# Fitting a minibinder to 6-pyruvoyl tetrahydrobiopterin synthase

The site on isoform 2 of 6-pyruvoyl tetrahydrobiopterin synthase from Percomorphaceae posed a mixed chemical problem. A helical face offered phenylalanines and leucines to bury, while the neighboring strands and loops presented backbone groups and polar side chains that need hydrogen-bond partners once water is displaced.

Target sequence: MAESSGNPPAERIGYITRVQSFSACHRLHSLRLSDEENKEVYGKCNNPYGHGHNYKVEVTVRGKIDPVTGMVMNLTDLKKCIEIRTFHQTFLLSLTSTTENLAVYIWDNMAKALPASLPYEIRIHETDKNIVVYRGE

Starting minibinder, 93 residues: SIVFLFETEDGGFLLPFETDDGKKGAQVLTNDGEFEQIHSDIDFEALKKDPNIKAAKIELDDEGAAELVEEAINLDPEEFLEFLRKLVEKYRQ

Here is the predicted structure of the unmutated complex.
């Protein structure tokens, strides 16, 4: 086969996913209720440090597989983009944002931090059974 | 909503959590901006009393929490660190 520098196939598209797990909680508490009333109304959501979930977030990027490096993007760079924002995400969740809003937030931040064509999908597992998917629309 | 936020002596942050199974831990933002998660029985009441820890208790109704989310949601990492420092000072116990 004499394809020393040839480029016969069309560009190839790859998908890579980084998974980040974190725990987040929120405490529901009304400043207009007594401590006892808060416990009665909110139950375990009024526990001193709240009630929370173990989230699993899957960030998928899609792009051309670079013919020289063999990569869609550097996974270390993707890891950094996600990790820099993880505390921010947990802080926002502690203020009672929904999982859908978290997905939008993560998408918007990835779109700002990465070349605009790379973000493909945010998939958040709030529980084993509750999954939110957002694709930037 | 009530949020406890701790600023460490070296300029990092802790955000405590408790999972549904009752295990305690904290999200950690280090002073150089790295994320860690600690999974241990952290005594948060002891942290509130530690003179080397700035403890903030952020008490907001739903409208206040939504306003704070709106203020924070689009900050870049450096802006967010400064936002957290100001927030701790505002709500410091």
């Amino acid at each position: 086969m004499a394809e020393s520098s040839g480029n016969p196939p069309a560009e190839r598209i790859g998908y890579i996913t980084r998974v980040q797990s974190f725990s987040a909680c929120h405490r529901l508490h009304s400043l207009r209720l007594s401590d006892e009333e808060n416990k009665e109304v909110y139950g375990k959501c009024n526990n001193p440090y709240g009630h929370g979930h173990n989230y699993k977030v899957e960030v998928t990027v899609r792009g051309k597989i670079d013919p020289v490096t063999g990569m869609v993007m550097n996974l270390t760079d993707l890891k950094k983009c996600i990790e820099i924002r993880t505390f921010h995400q947990t802080f926002l969740l502690s203020l009672t944002s929904t999982t859908e809003n978290l997905a939008v937030y993560i998408w918007d931040n990835m779109a700002k931090a990465l070349p605009a064509s790379l973000p493909y999908e945010i998939r958040i597992h709030e529980t084993d059974k509750n999954i939110v998917v957002y694709r930037g629309e | 909503s009530i949020v406890f936020l701790f600023e460490t002596e070296d300029g990092g942050f802790l955000l405590p959590f408790e999972t549904d199974d009752g295990k305690k831990g904290a999200q950690v933002l280090t002073n150089d901006g790295e994320f860690e998660q600690i999974h241990s029985d952290i005594d948060f009441e002891a942290l509130k009393k530690d003179p080397n820890i700035k403890a903030a208790k952020i008490e907001l109704d739903d409208e206040g929490a939504a306003e704070l989310v709106e203020e924070a949601i689009n900050l870049d990492p450096e802006e967010f660190l400064e936002f957290l420092r100001k927030l701790v000072e505002k709500y410091r116990q």

All structures, and every rise, fall or lack of change in affinity, were computed rather than measured. A script chose the swaps, making each variant from the best design so far, called the parent sequence. Swaps were carried forward only where a variant became the new parent. Residues belong to the binder unless identified as the target's.

## The target's loop and adjoining surface

With E18→R, predicted affinity rose. The glutamate, on the binder's second strand, had only grazed target C25 and Y49 through G52. R18 formed a main-chain hydrogen bond with target G52, and binder D20 also bonded to that glycine's backbone, while E45 and K48 lost their bonds to target Y49. Since the new bond at position 18 did not use the side chain, arginine may have helped indirectly, by changing how the strand sat. This variant became the parent sequence.

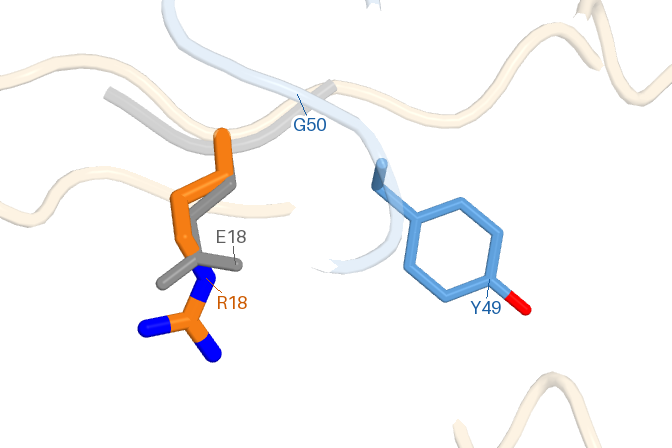
E18→R beside target Y49 and G50, with the old side chain in gray, the new one in orange and target residues in blue. Each close-up shows one of several predicted models, with close polar atoms joined by dashes; the text follows the consensus of the predictions, so the two can differ.

F44→T left predicted affinity about the same. The phenylalanine in the first helix had rested against target Y49, which the smaller threonine hardly reached. Binder F4 and P16 also left that tyrosine, and R18 lost its bond to target G52. These contacts therefore seemed dispensable, and that bond alone was an unlikely explanation for the preceding gain.

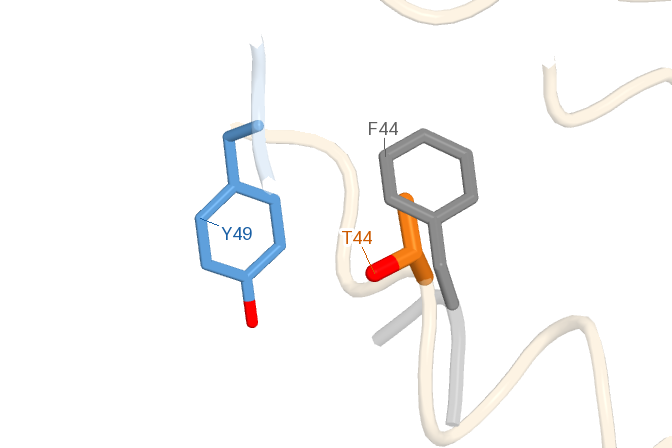
F44→T next to target Y49.

R18→E/L84→Y made predicted affinity fall sharply, and no reliable bound arrangement emerged. In the parent, R18 had bonded to the backbone of target G52, and L84 in the third helix had lain against target F87 and F91. With a charge reversed and a packing residue enlarged together, neither swap could be singled out.

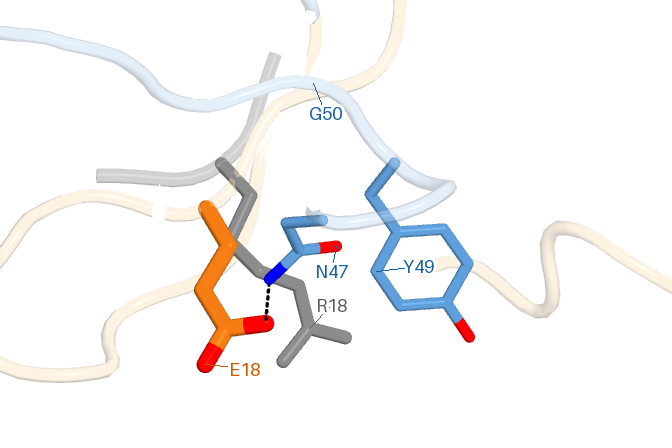
R18→E with target N47, Y49 and G50.

Q27→N/D62→E raised predicted affinity. On the third strand, the shorter amide kept glutamine's hydrogen bond to the backbone of target S23 and its packing against target F87 and T90. Position 62, in the second helix, made no lasting contact with either side chain. Binder F17 gained target A24, while Q37 lost contacts with target S23 and P16 with target Y49. Asparagine may have let the sheet settle closer, but its effect was not isolated. Both swaps entered the parent sequence.

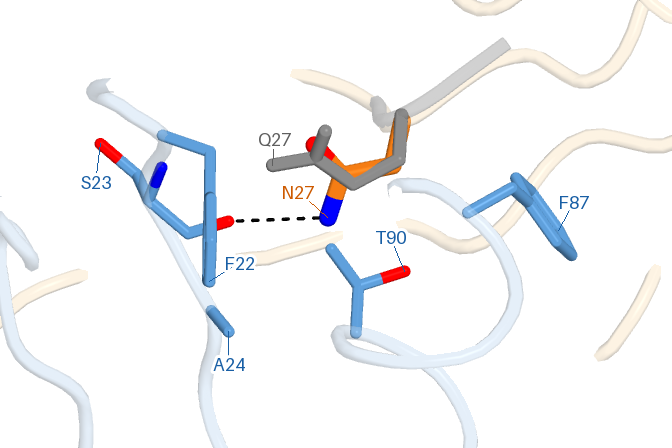
Q27→N among target F22, S23, A24, F87 and T90.

For R18→L/P77→D, predicted affinity fell. Leucine retained the packing against target Y49 that arginine showed in this parent but lost the backbone bond to target G52, and binder F44 lost its contact with the tyrosine. In the third helix, aspartate preserved proline's contact with target I84 and added a salt bridge to target R85. Whichever swap did the harm, the new ion pair did not compensate.

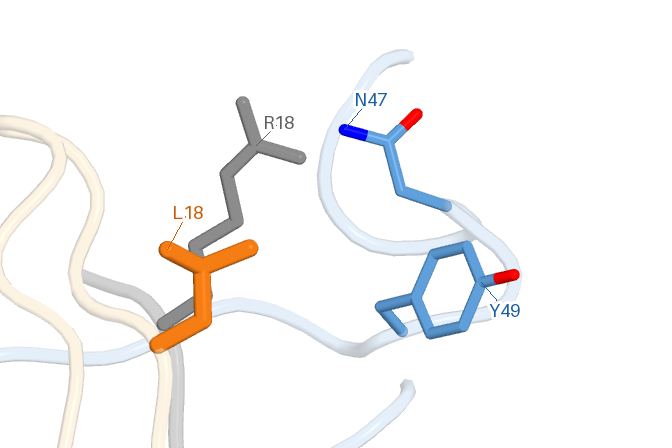
R18→L near target N47 and Y49.

## The aromatic helical face

L84→Y on its own brought a rise in predicted affinity and became part of the parent sequence. Tyrosine covered target F87 and F91 as leucine had, and added a hydrogen bond to target H88. A ring with a polar tip plausibly suited this meeting of phenylalanines and histidine. Nearby, L68 gained target F91 and F83 gained target H88, while F80 gave up target F87 and F91. The earlier loss with R18→E/L84→Y thus probably reflected the glutamate or the combination, although the parent had also changed since then.

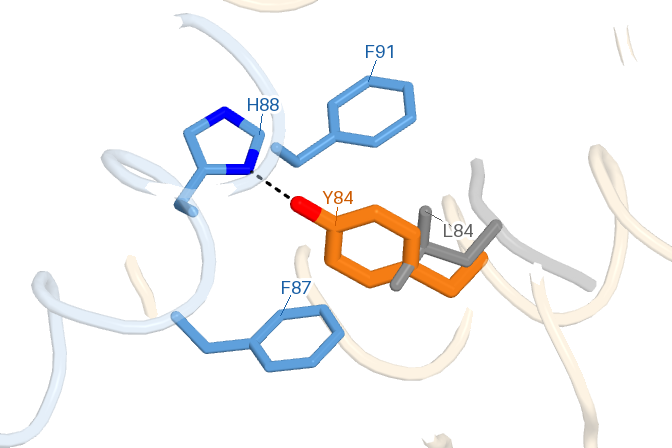
L84→Y against target F87, H88 and F91.

After V3→M, predicted affinity was essentially unchanged. Valine on the first strand already met target F91 and S94. Methionine kept both and reached target L95, and binder I73 picked up target L92. The cost of ordering a flexible side chain may have offset the extra burial.

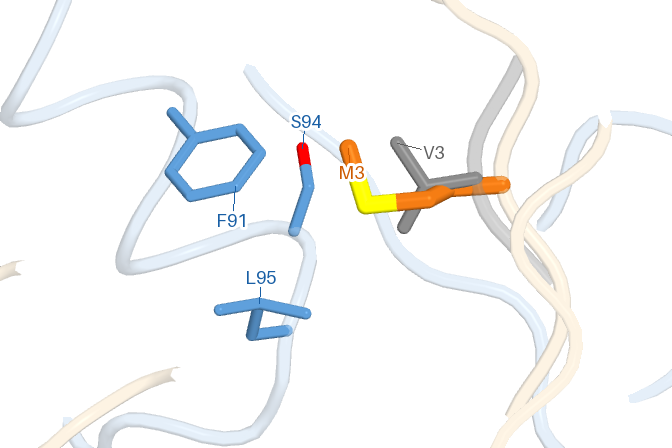
V3→M with target F91, S94 and L95.

G33→I/L60→V caused a steep fall in predicted affinity, leaving no dependable model of the complex. G33 on the fourth strand had only brushed target I84, as L60 on the fifth had brushed target H29 and L31. Those slight contacts did not explain the loss. Replacing glycine with a branched residue might have strained the fold, but neither swap was tested alone.

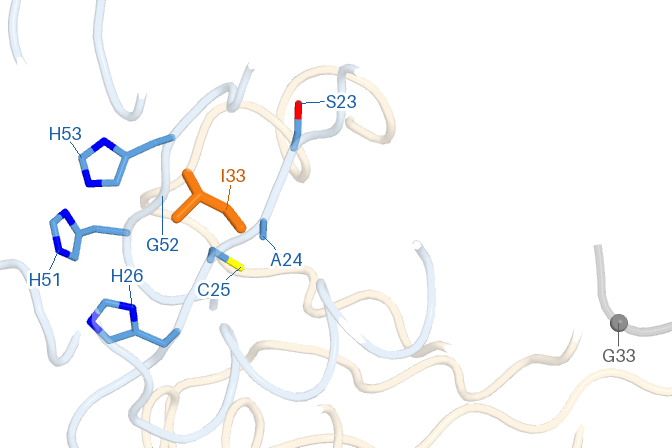
G33→I laid onto the parent's pose, with target S23 through H26 and H51 through H53.

With F83→V, predicted affinity fell heavily. The third-helix phenylalanine had pressed against target H88 and F91, whereas valine made no sustained contact. Binder F35 also lost target F22, while N74 gained a backbone hydrogen bond to target K112. Valine was apparently too short to fill the space, despite being hydrophobic.

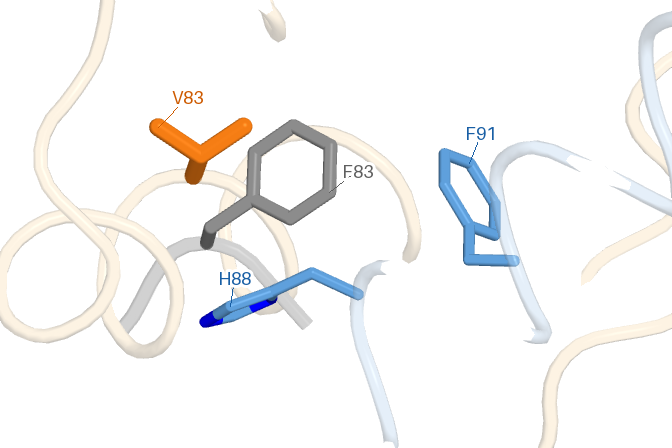
F83→V beside target H88 and F91.

L15→W lowered predicted affinity greatly. From the second strand, leucine had touched target F87, T90 and F91, and tryptophan kept only the phenylalanines. Elsewhere, D20 lost a bond to the backbone of target G52, F35 left target F22, and L68 left target F91. Such scattered losses suggested that the bulky indole disturbed the fit well beyond its own position.

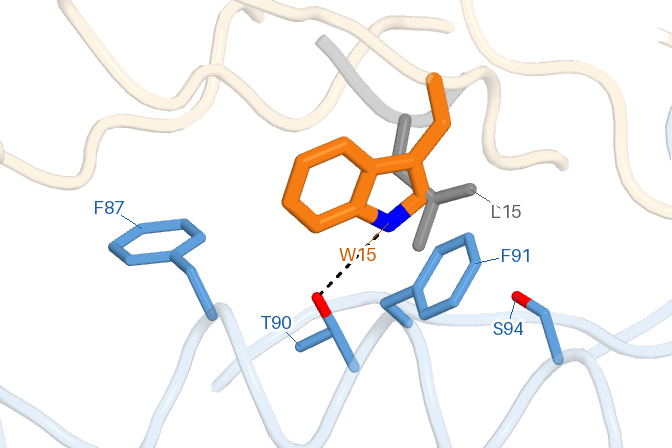
L15→W among target F87, T90, F91 and S94.

The pair L29→F/N74→R sent predicted affinity far down, and the binder could not be placed with confidence. L29 on the third strand had leaned on target F87, while the loop residue N74 had scarcely met target K112. Crowding by the new ring and repulsion between arginine and lysine were both possible causes.

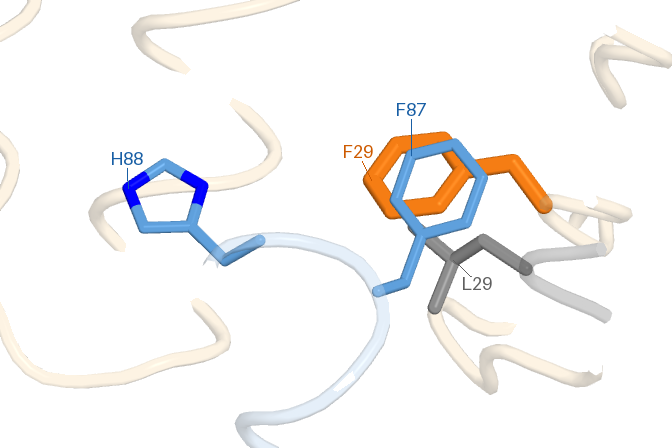
L29→F laid onto the parent's pose, with target F87 and H88.

With F13→K, predicted affinity fell. On the second strand, lysine actually packed against target F87, which phenylalanine had only skimmed, and binder L5, F35 and I73 gained contacts too. However, L15 lost target T90, and both the packing of F83 and the hydrogen bond of Y84 to target H88 disappeared. Those losses, or a charge placed against a nonpolar patch, may have outweighed the gains.

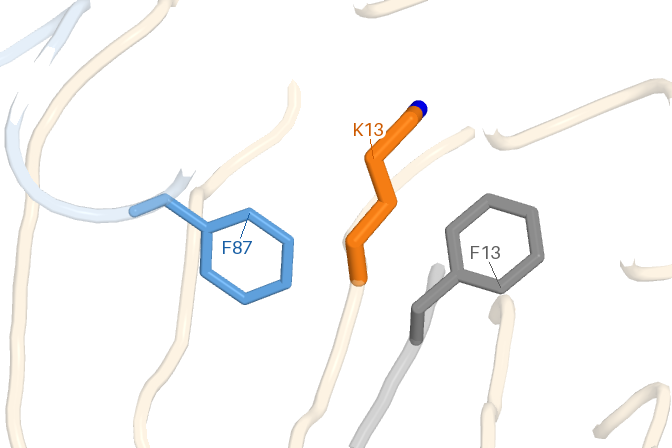
F13→K next to target F87.

F80→T also reduced predicted affinity. This third-helix ring had covered target R85 and H88, and threonine retained only a glancing contact with the histidine. Binder S1 and V3 gained target L95 as V69 lost it, and I58 gained target F91. The redistributed packing apparently could not replace the ring.

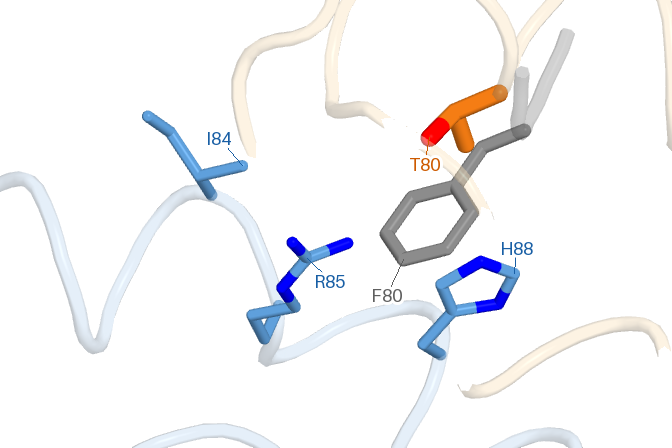
F80→T with target I84, R85 and H88.

## Between the rim and the center

F4→L produced a large fall in predicted affinity. The first-strand phenylalanine had only light contact with target P48, and leucine had no steady partner. Yet the binder shifted: L15 lost target F87 and T90, and D20 stopped packing against target H51, while V3, E62 and F80 found new contacts. F4 may therefore have supported the binder's own shape, holding other residues in position.

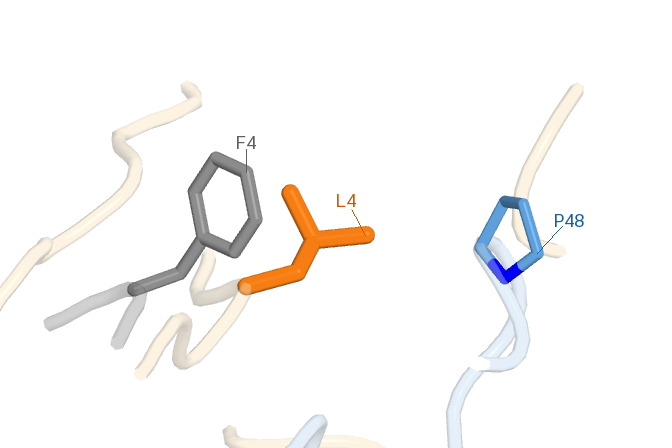
F4→L near target P48.

For D21→H/Y84→F, predicted affinity dropped sharply and no convincing binding mode remained. The loop residue D21 had hydrogen-bonded to target N54, and Y84 had bonded to target H88 while covering target F87 and F91. Phenylalanine lacks the hydroxyl for that bond, but earlier parents had docked with leucine there, so the missing hydroxyl could not be assumed to explain the whole loss.

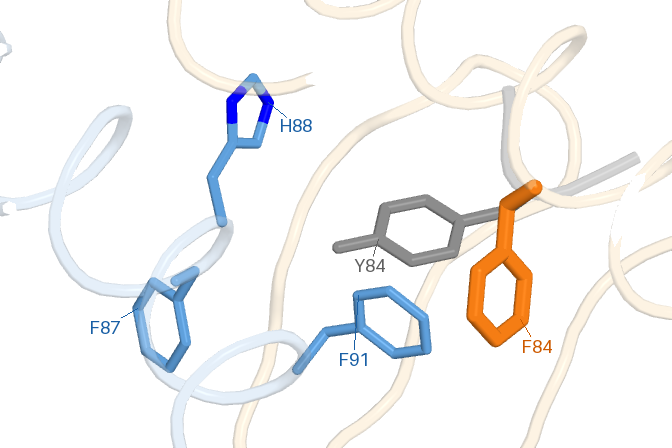
Y84→F against target F87, H88 and F91.

A65→G lowered predicted affinity steeply, with no trustworthy placement on the target. The alanine in the second helix had made only marginal contact with target L95. Because glycine tends to destabilize helices, a weakened fold seemed a likelier cause than lost contact.

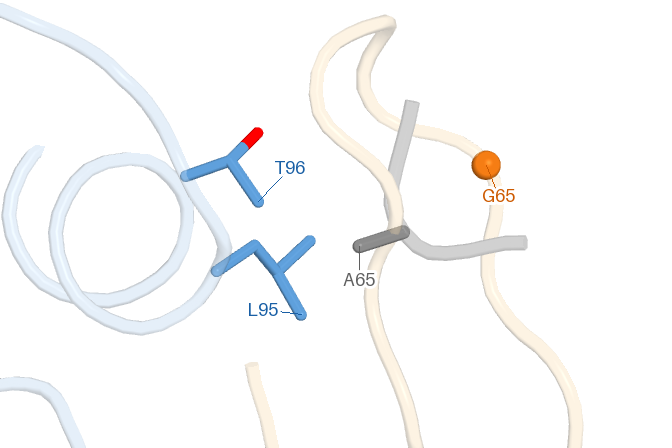
A65→G laid onto the parent's pose, with target L95 and T96.

With S1→N/N27→L, predicted affinity fell far below the parent's, and the bound position was uncertain. S1 had shared a main-chain hydrogen bond with target H29, and N27 had bonded to the backbone of target S23 while touching target F87 and T90. Leucine is close to asparagine in size, but its side chain cannot make the bond that both amides had supplied. That was a plausible cause, though the swap at position 1 could also have contributed.

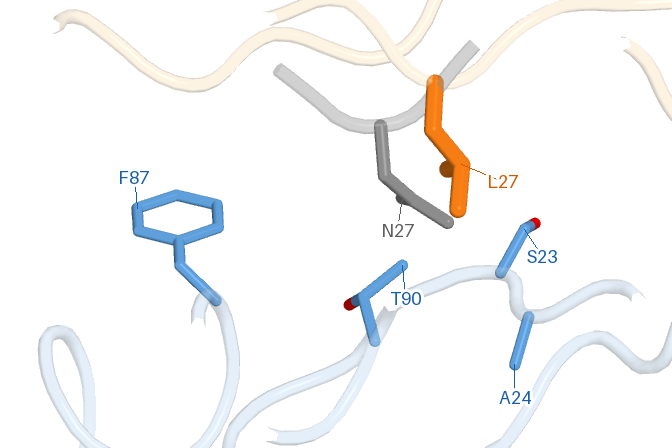
N27→L among target S23, A24, F87 and T90.

I58→E led to a severe fall in predicted affinity and gave no well-defined complex. The fifth-strand isoleucine had just reached target F91. Glutamate may have put an unpaired charge into nonpolar surroundings, either within the binder or at the edge of the interface.

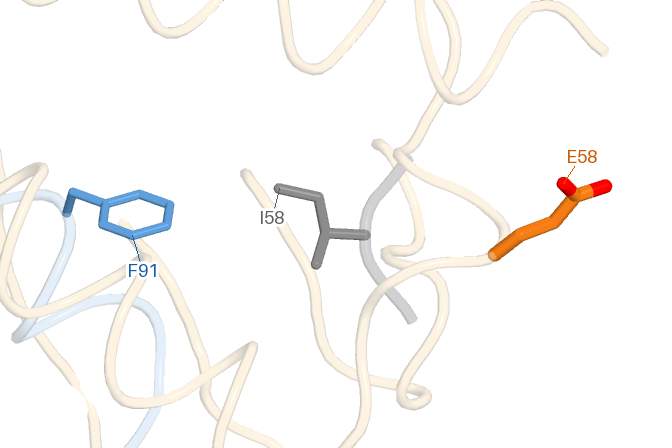
I58→E laid onto the parent's pose, with target F91.

L15→I/L29→F cut predicted affinity substantially. Isoleucine kept target F91 but lost target F87 and T90, while phenylalanine at position 29 held target F87 and added target H88. Branching nearer the backbone may have spoiled the fit at position 15. However, both variants containing L29→F fared poorly, and neither of these swaps was tried alone.

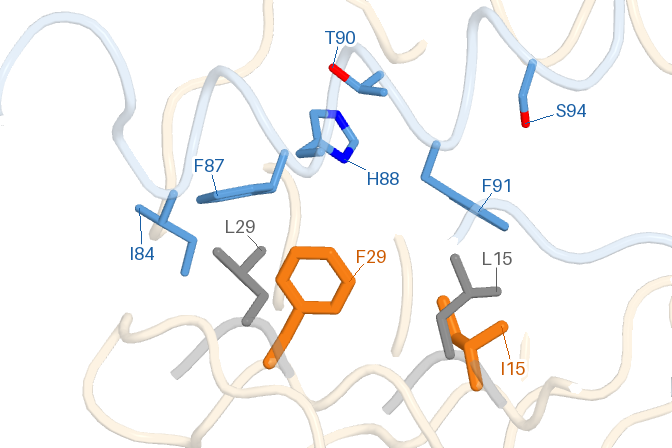
L15→I/L29→F with target I84, F87, H88, T90, F91 and S94.

## The whole interface

The best design carried E18→R/Q27→N/D62→E/L84→Y. Its predicted affinity was far above that of the starting minibinder, and its interface was modelled with confidence.

Final sequence: SIVFLFETEDGGFLLPFRTDDGKKGANVLTNDGEFEQIHSDIDFEALKKDPNIKAAKIELDEEGAAELVEEAINLDPEEFLEFYRKLVEKYRQ

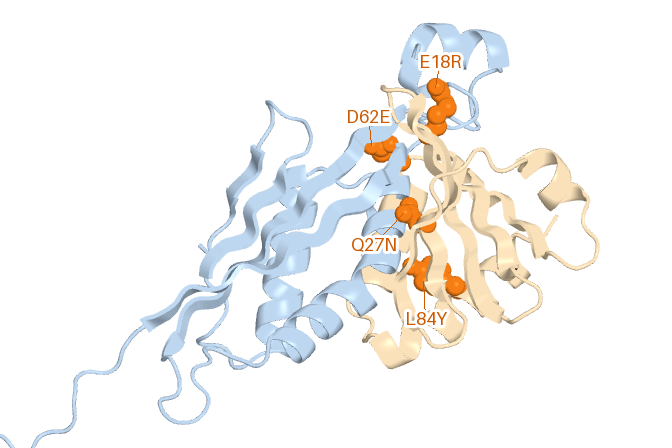
The final complex, with the target in pale blue, the binder in pale orange and side chains that differ from the start as orange spheres.

The predictions favored a closely fitted, mostly nonpolar cover over target F87, H88 and F91. On the binder, that meant leucine at 15, phenylalanines at 80 and 83, and a tyrosine at 84 that could both pack and hydrogen-bond. Along the target's polar strands, they favored arginine at 18, with D20 and D21 bonding nearby. A short amide at 27 and leucine at 29 also appeared preferable, though only paired swaps tested them.

Extra reach at position 3 brought no predicted gain, and the ring at 44 was dispensable. The predictions argued against shrinking the third helix's phenylalanines, putting tryptophan at 15, or introducing lysine at 13 or glutamate at 58. They also favored keeping F4, A65 and possibly G33, which hardly touched the target but may have maintained the shape on which the interface depended.